# Designing a nanobody against a YCII-related protein

Our target is a YCII-related domain-containing protein, or possibly one domain of it.

Here is its sequence: MRVMVMVKATPSSEAGAMPDGQLLADMGRYNEELVKAGVMLAGEGLHPSSRGVRVRFSGSTRTVTDGPFTETHELVAGFWLWQVRSMEEAIEWVRRCPNPMPEDSEIEIRPVFEAEDFGPEFTPELREQEERLRQTLASRG

And here is our starting nanobody: QVQLQESGGGLVQAGGSLRLSCAASGNRFAFFGMGWYRQAPGKEREFVAAIDLFGRTNYADSVKGRFTISRDNAKNTVYLQMNSLKPEDTAVYYCASTSGTYWGQGTQVTVSS

The two are predicted to dock like this:
Amino acid sequence: MRVMVMVKATPSSEAGAMPDGQLLADMGRYNEELVKAGVMLAGEGLHPSSRGVRVRFSGSTRTVTDGPFTETHELVAGFWLWQVRSMEEAIEWVRRCPNPMPEDSEIEIRPVFEAEDFGPEFTPELREQEERLRQTLASRG
Amino acid sequence: QVQLQESGGGLVQAGGSLRLSCAASGNRFAFFGMGWYRQAPGKEREFVAAIDLFGRTNYADSVKGRFTISRDNAKNTVYLQMNSLKPEDTAVYYCASTSGTYWGQGTQVTVSS
């Protein structure tokens, strides 16, 4: 199964504060373990929400709102995408993670939809179309 | 396995600039924390700068405001932009993973007065 693993924002990350060298070294060792175990599929950091925008959809209306946003613990500072066997495996990996922030923080784990989670609307034709697109994107490098 | 190769070192006058590059071989470079370290003759190797996979950075106090670490995951490359160079910046500069697992061979930087 795939899981999205979200490092939640903190007041320090929203302010653009940077961690010390020891935190970066500990996180480096942890991430190398994830790669060696074949768990890591992707990982990226995000800029503070002050550099983000929201677009609200309301009927035919599209409203753009610039950051920063106020729900700090609901914001994302970074994420991984993991390949794991179960949610229990994902939780165990997160328990082993050094605190990614210089203050109390939270990591949210959310399962990614797999093909078996979709109803009969996910036809063989749509599945074949996705497979051809994925192959095209992979061949472009 | 990752192999690291530094380039861009050389001789520069005080107040000058250099840009170091660290090319990584192998896959999954984007997932590694990377850093720059330096060793002057007769001194211990010291930390210069680091960047993690999330783009977070840390700098030694002696280089803050003068040096900038960056990465280009599409090119599997980490950079160190060194501005306002001083004679005390003279050292061999090493690229390494922040875990300490992978190290380059180093590139010489010499800053003349």
């Amino acid at each position: 199964m795939r899981v999205m693993v979200m490092v939640k924002a903190t007041p320090s990350s929203e302010a653009g504060a940077m961690p010390d060298g020891q935190l970066l070294a500990d996180m480096g060792r942890y991430n190398e373990e994830l790669v060696k175990a074949g768990v890591m599929l992707a990982g990226e950091g995000l800029h503070p929400s002050s550099r983000g925008v929201r677009v609200r959809f309301s009927g035919s209306t599209r409203t753009v709102t610039d950051g920063p946003f106020t729900e700090t613990h609901e914001l994302v500072a970074g994420f991984w995408l993991w390949q794991v066997r179960s949610m229990e495996e994902a939780i165990e990996w997160v328990r082993r993670c050094p605190n990614p922030m210089p203050e109390d923080s939270e990591i949210e784990i959310r399962p990614v939809f797999e093909a078996e989670d979709f109803g009969p609307e996910f036809t063989p034709e749509l599945r074949e179309q996705e497979e051809r697109l994925r192959q095209t994107l992979a061949s472009r490098g | 396995q990752v192999q690291l190769q530094e380039s861009g070192g050389g001789l520069v006058q005080a107040g000058g600039s250099l840009r170091l590059s660290c090319a990584a071989s192998g896959n999954r470079f984007a997932f590694f924390g990377m850093g720059w370290y330096r060793q002057a003759p007769g001194k211990e190797r010291e930390f210069v700068a680091a960047i993690d996979l999330f783009g977070r950075t840390n700098y030694a106090d002696s280089v803050k405001g003068r040096f900038t670490i960056s990465r280009d995951n599409a090119k599997n490359t980490v950079y160190l932009q060194m501005n306002s160079l001083k004679p005390e910046d003279t050292a061999v500069y090493y690229c390494a993973s922040t875990s300490g697992t992978y190290w380059g061979q180093g590139t010489q930087v010499t800053v003349s007065s």

We number each chain sequentially, without an antibody numbering scheme. The site on the target spans a helical stretch from Gly21 to Val35, strand residues including Leu41 to Gly45 and Trp80, and loops around Met18 and Pro100. Every structure and effect on binding here is a prediction, presumably a reasonable guess, but never a measurement.

Each trial makes swaps in the nanobody and is compared with the best design so far.

## CDR1 and CDR2 along the strands and loops

We begin with Phe31Val + Phe54Tyr, which is expected to reduce affinity sharply. In CDR1, Phe31 lies against the target's Val35, Met40, Leu41 and Ala42; in CDR2, Phe54 meets its Val7, Glu44, Gly45 and Trp80. Valine offers less surface and tyrosine adds a polar hydroxyl. Either could be costly, but the variant cannot be placed reliably, so we keep the starting design.

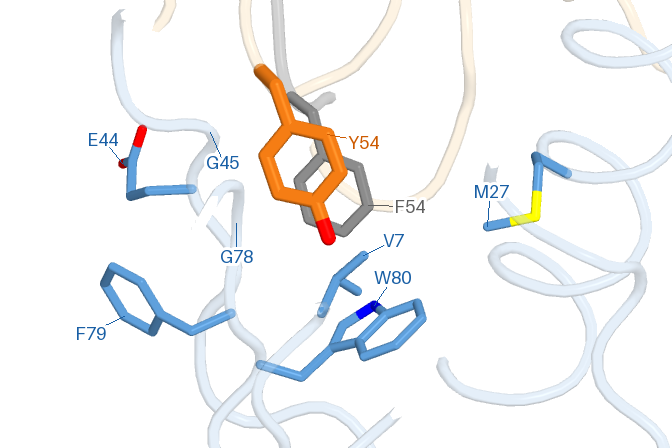
Phe54Tyr laid onto the earlier pose near the target's Val7, Glu44 and Trp80, with the old side chain gray, the new one orange and target residues blue. Each close-up shows one of several predicted models, with close polar atoms joined by dashes; the text follows the consensus of the predictions, so the two can differ.

Next, Thr57Phe + Asn58Ser in CDR2 is expected to enhance affinity. Thr57 only grazes the target, whereas phenylalanine settles against its Met18, a good nonpolar partner for a ring. The smaller Ser58 keeps asparagine's hydrogen bonds to the backbone of the target's Pro19 and Gly21. We cannot divide the credit, and we carry both swaps forward.

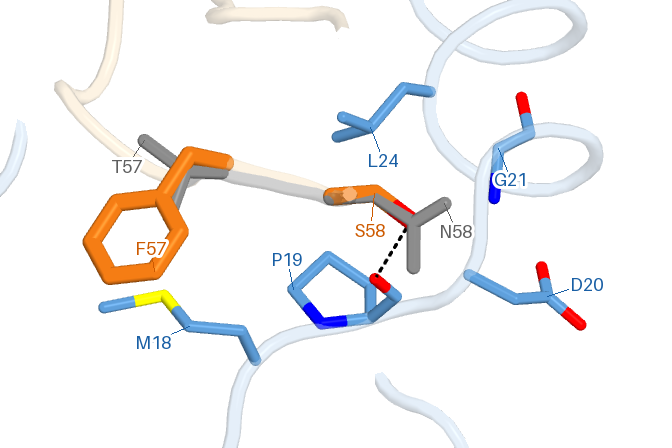
Thr57Phe + Asn58Ser beside the target's Met18, Pro19, Asp20 and Gly21.

With Phe31Tyr + Arg56Trp, expected affinity stays about the same. Tyr31 keeps the ring's contacts and adds a hydrogen bond to the target's Leu41 backbone. In CDR2, Trp56 gives up arginine's bond to the target's Pro100 backbone but spreads over Met18, Pro19, Ala77, Pro100 and Met101. The extra contacts bring no net gain, and we adopt neither swap.

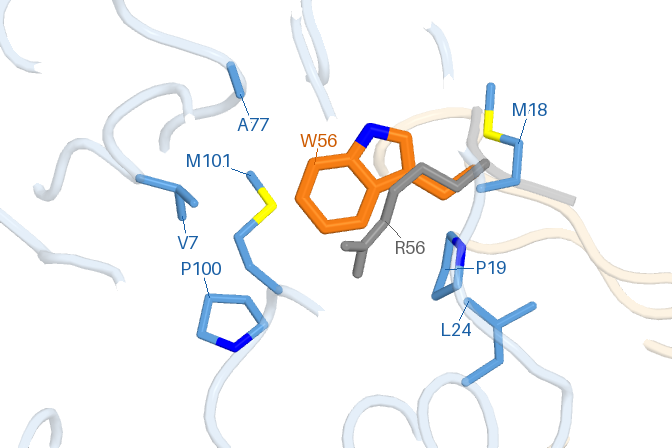
Arg56Trp among the target's Met18, Pro19, Ala77, Pro100 and Met101.

## The helix and the Met18 loop

Phe57Leu + Ser99Val is expected to hurt badly. Leucine removes the ring beside the target's Met18, while valine removes the CDR3 hydroxyl that bonds to its Glu32. A branched, nonpolar group may suit that charged spot poorly, though no trustworthy pose emerges to confirm it.

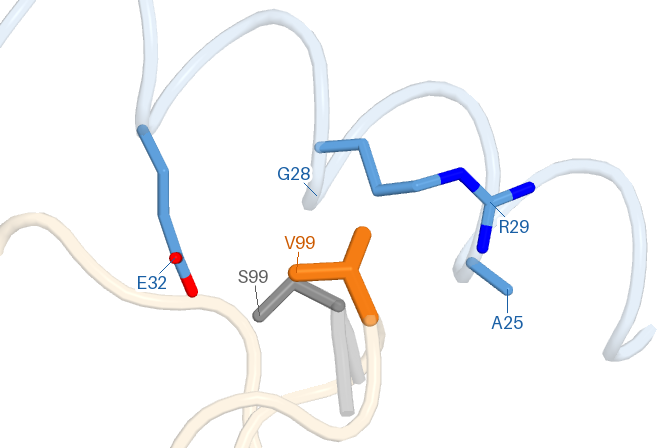
Ser99Val laid onto the earlier pose near the target's Arg29 and Glu32.

For Phe57Met + Ser58Thr, we expect reduced affinity. Flexible Met57 hardly reaches the target's Met18. Thr58 keeps the bond to the target's Pro19 and picks up Leu24, but loses the bond to Gly21. Either the missing ring or threonine's added methyl could be responsible.

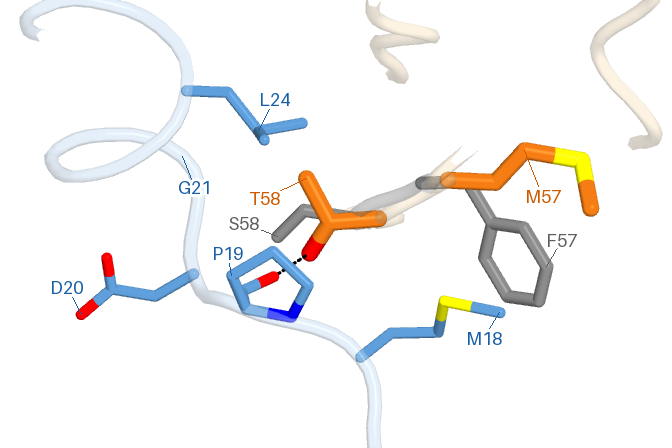
Phe57Met + Ser58Thr near the target's Met18, Pro19, Gly21 and Leu24.

## Around the target's Met40 and Gly43

Now take Leu53Tyr + Ser58Asn, which is expected to hurt considerably. Leu53, in CDR2, rests against the target's Met40 and Gly43; tyrosine bonds to the Gly43 backbone but leaves Met40. Asn58 keeps only the bond to the target's Pro19. Since asparagine also reaches Gly21 in the starting design, the bulkier Tyr53 may be displacing the loop.

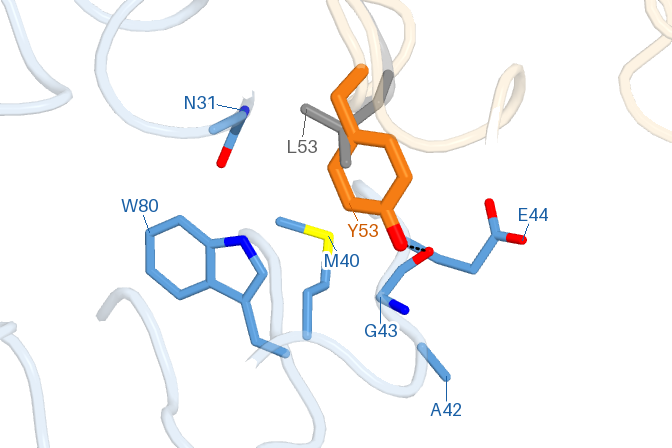
Leu53Tyr near the target's Met40, Gly43 and Trp80.

Phe31Leu + Leu53Thr is expected to lower affinity. Both side chains shrink: Leu31 loses the target's Ala42, and Thr53 loses its Met40. The nanobody's Ser97 also drops its bond to the target's Glu32. A plausible reading is that this largely nonpolar patch is left underfilled.

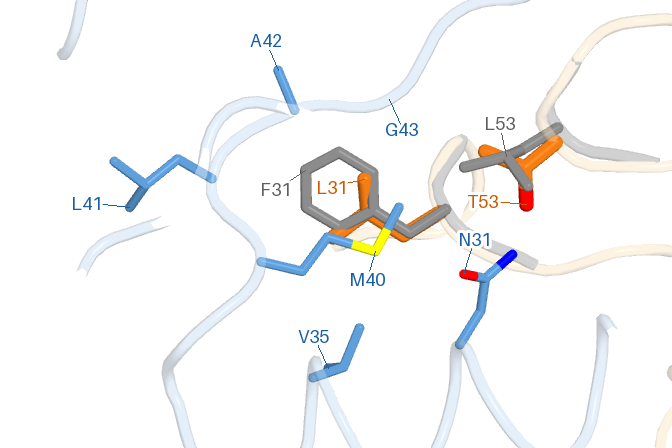
Phe31Leu + Leu53Thr beside the target's Val35, Met40, Ala42 and Gly43.

## Near the target's Pro100 and Glu32

We expect a large loss of affinity from Arg56Gln + Ser97Tyr. Glutamine is shorter than the arginine that runs along the target's Met18 and Pro19 to Pro100. In CDR3, tyrosine puts a large ring where a small serine bonds to the target's Glu32. Crowding is possible, but the variant's placement is too uncertain to tell.

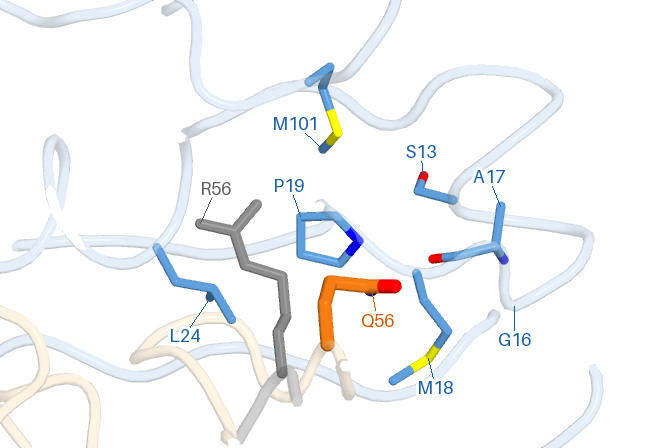
Arg56Gln near the target's Met18, Pro19 and Met101.

Arg56Met + Thr101Asn is expected to leave affinity essentially unchanged. Met56 retains the target's Met18 and Pro19 without the bond to Pro100. In CDR3, Asn101 preserves threonine's bond to the target's Glu32, which the nanobody's Tyr102 now touches too. Arginine's charge therefore seems dispensable here, but the best design so far stands.

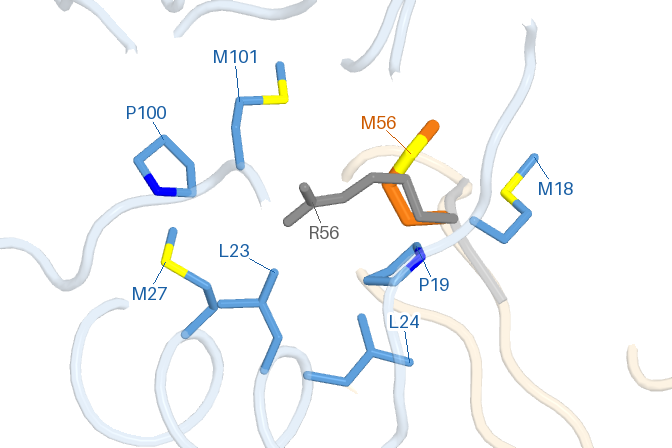
Arg56Met beside the target's Met18, Pro19 and Pro100.

## Across CDR2 and its neighbors

Leu53Tyr + Ser58Arg is expected to cut affinity steeply. This time Tyr53 leaves the target's Met40 and Gly43 for Met27 and Asn31. Long Arg58 merely brushes the loop where serine makes backbone hydrogen bonds, and the nanobody's Ser97 lets go of the target's Glu32. New contacts from the nanobody's Phe31 and Phe54 apparently cannot compensate.

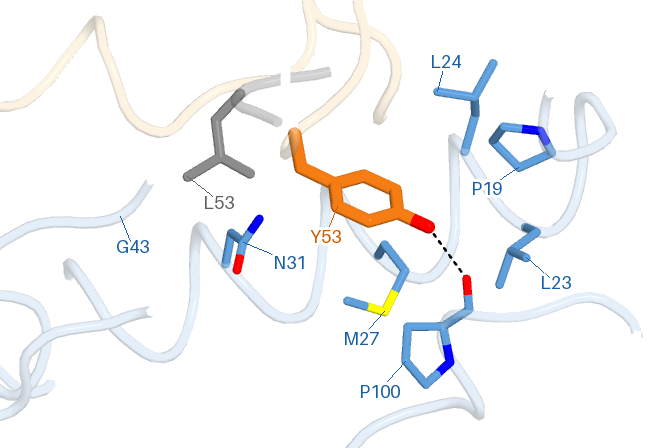
Leu53Tyr near the target's Met27, Asn31 and Gly43.

Pairing Phe54Tyr + Phe57Leu is also expected to hurt severely. It adds a hydroxyl to the ring beside the target's Glu44, Gly45 and Trp80, and removes the ring at its Met18. We get no dependable pose. Each swap has appeared in another heavy loss, but never alone, so neither takes the blame.

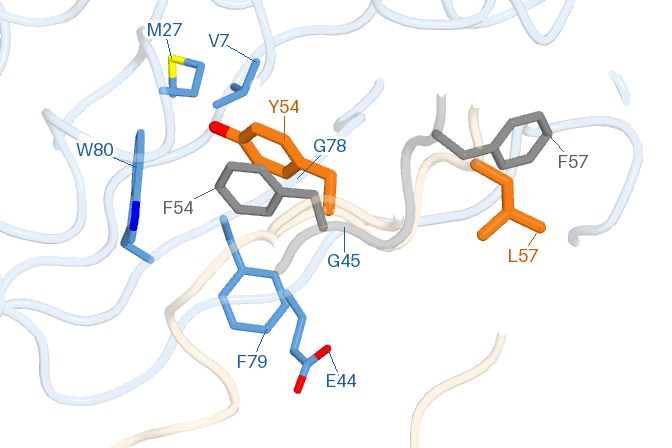
Phe54Tyr + Phe57Leu, shown with the target's Val7, Glu44, Gly45 and Trp80.

With Arg28Phe + Leu53Phe, expected affinity falls a long way. In CDR1, Phe28 touches the target's Val35 but cannot make arginine's bond to the Met40 backbone. Phe53 trades the target's Met40 for Asn31 and Trp80. Despite some gains elsewhere, the nanobody's Arg56 loses the target's Met18, and Ser58 loses Asp20 and the Gly21 bond. Again, a ring at position 53 may be shifting CDR2.

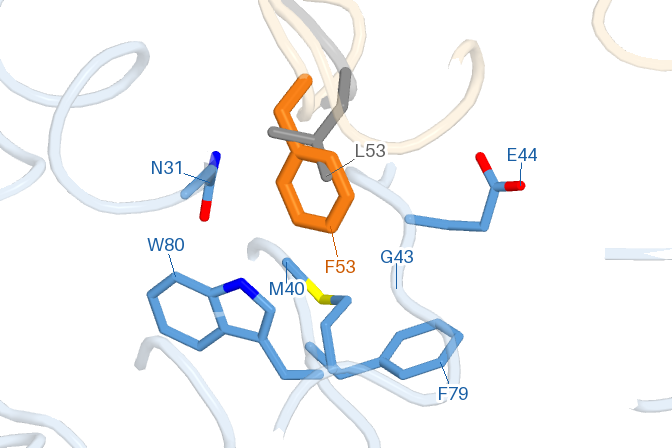
Leu53Phe among the target's Asn31, Met40, Gly43 and Trp80.

Arg28Met + Phe54Lys is expected to reduce affinity greatly. Methionine cannot replace arginine's bond to the target's Met40, and lysine substitutes a flexible, charged chain for a flat ring. We might imagine it pairing with the target's Glu44, but no credible pose supports that.

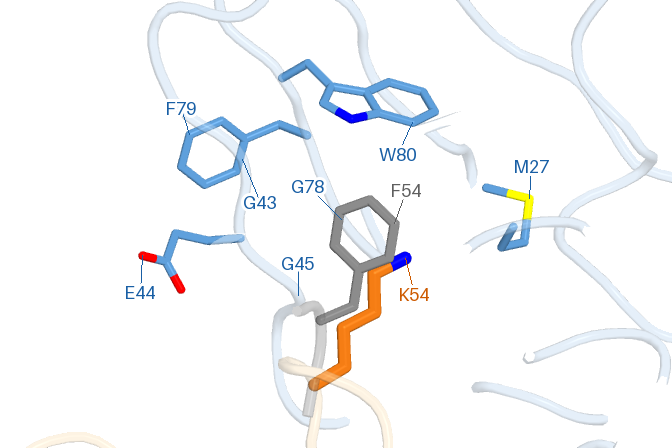
Phe54Lys near the target's Glu44, Gly45 and Trp80.

## The CDR loops against the helix and the Met18 loop

Phe31Trp + Ser99Pro is expected to hurt a great deal. Tryptophan may be too large for the patch at the target's Val35, Met40 and Ala42. Proline constrains CDR3 and removes a hydroxyl bonded to the target's Glu32. With the binding mode unresolved, these remain guesses.

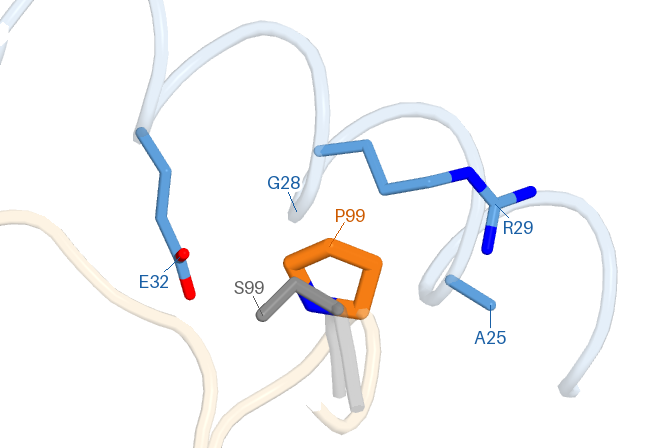
Ser99Pro laid onto the earlier pose beside the target's Arg29 and Glu32.

Arg56Trp + Phe57Tyr is expected to help. Trp56 again exchanges arginine's backbone bond for broad nonpolar contact with the target's Met18, Pro19, Ala77, Pro100 and Met101, while Tyr57 keeps a ring against Met18. Tryptophan brings no net gain when paired with Phe31Tyr, so its partner seems to matter, though the contacts do not explain why. We keep both swaps.

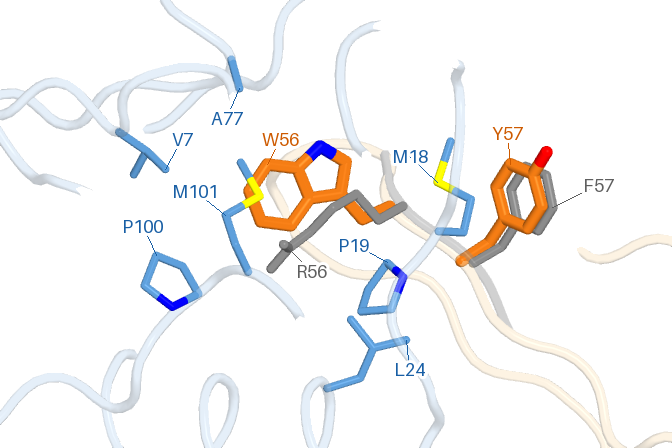
Arg56Trp + Phe57Tyr near the target's Met18, Pro19, Ala77, Pro100 and Met101.

## What this target wants

The best design overall differs from the start by Arg56Trp + Thr57Tyr + Asn58Ser. Its modelled interface is confident, and its affinity is expected to be much higher.

Here is its sequence: QVQLQESGGGLVQAGGSLRLSCAASGNRFAFFGMGWYRQAPGKEREFVAAIDLFGWYSYADSVKGRFTISRDNAKNTVYLQMNSLKPEDTAVYYCASTSGTYWGQGTQVTVSS

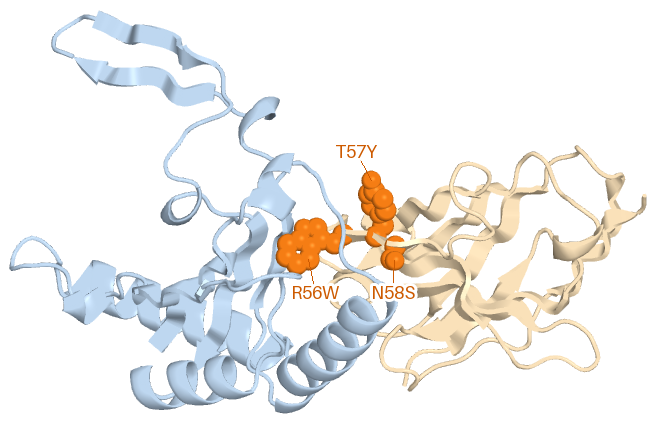
The whole final complex, with the target pale blue, the nanobody pale orange and side chains that differ from the start as orange spheres.

With every swap tested in a pair, our lessons are inferences. The predictions favor a nonpolar core in the binder: Phe31 over the target's Val35 to Ala42 patch, medium-sized Leu53 at its Met40 and Gly43, and Phe54 across its strands. They favor Trp56 between the target's Met18 and Pro100 loops, together with an aromatic residue at 57.

For polar contacts, they favor the binder's small Ser58 against the target's Pro19 and Gly21 backbone, Thr98 at its Leu24 backbone, and hydrogen-bonding side chains at 99 and 101 facing its Glu32. The binder's Arg28 and Ser97 are also best kept, although their hydrogen bonds are absent from the final model.

The predictions disfavor designs with rings at binder position 53, tyrosine or lysine at 54, leucine or methionine at 57, larger residues at 58, or nonpolar ones at 99. At 31, tyrosine appears tolerable, while designs with smaller residues or tryptophan fare worse.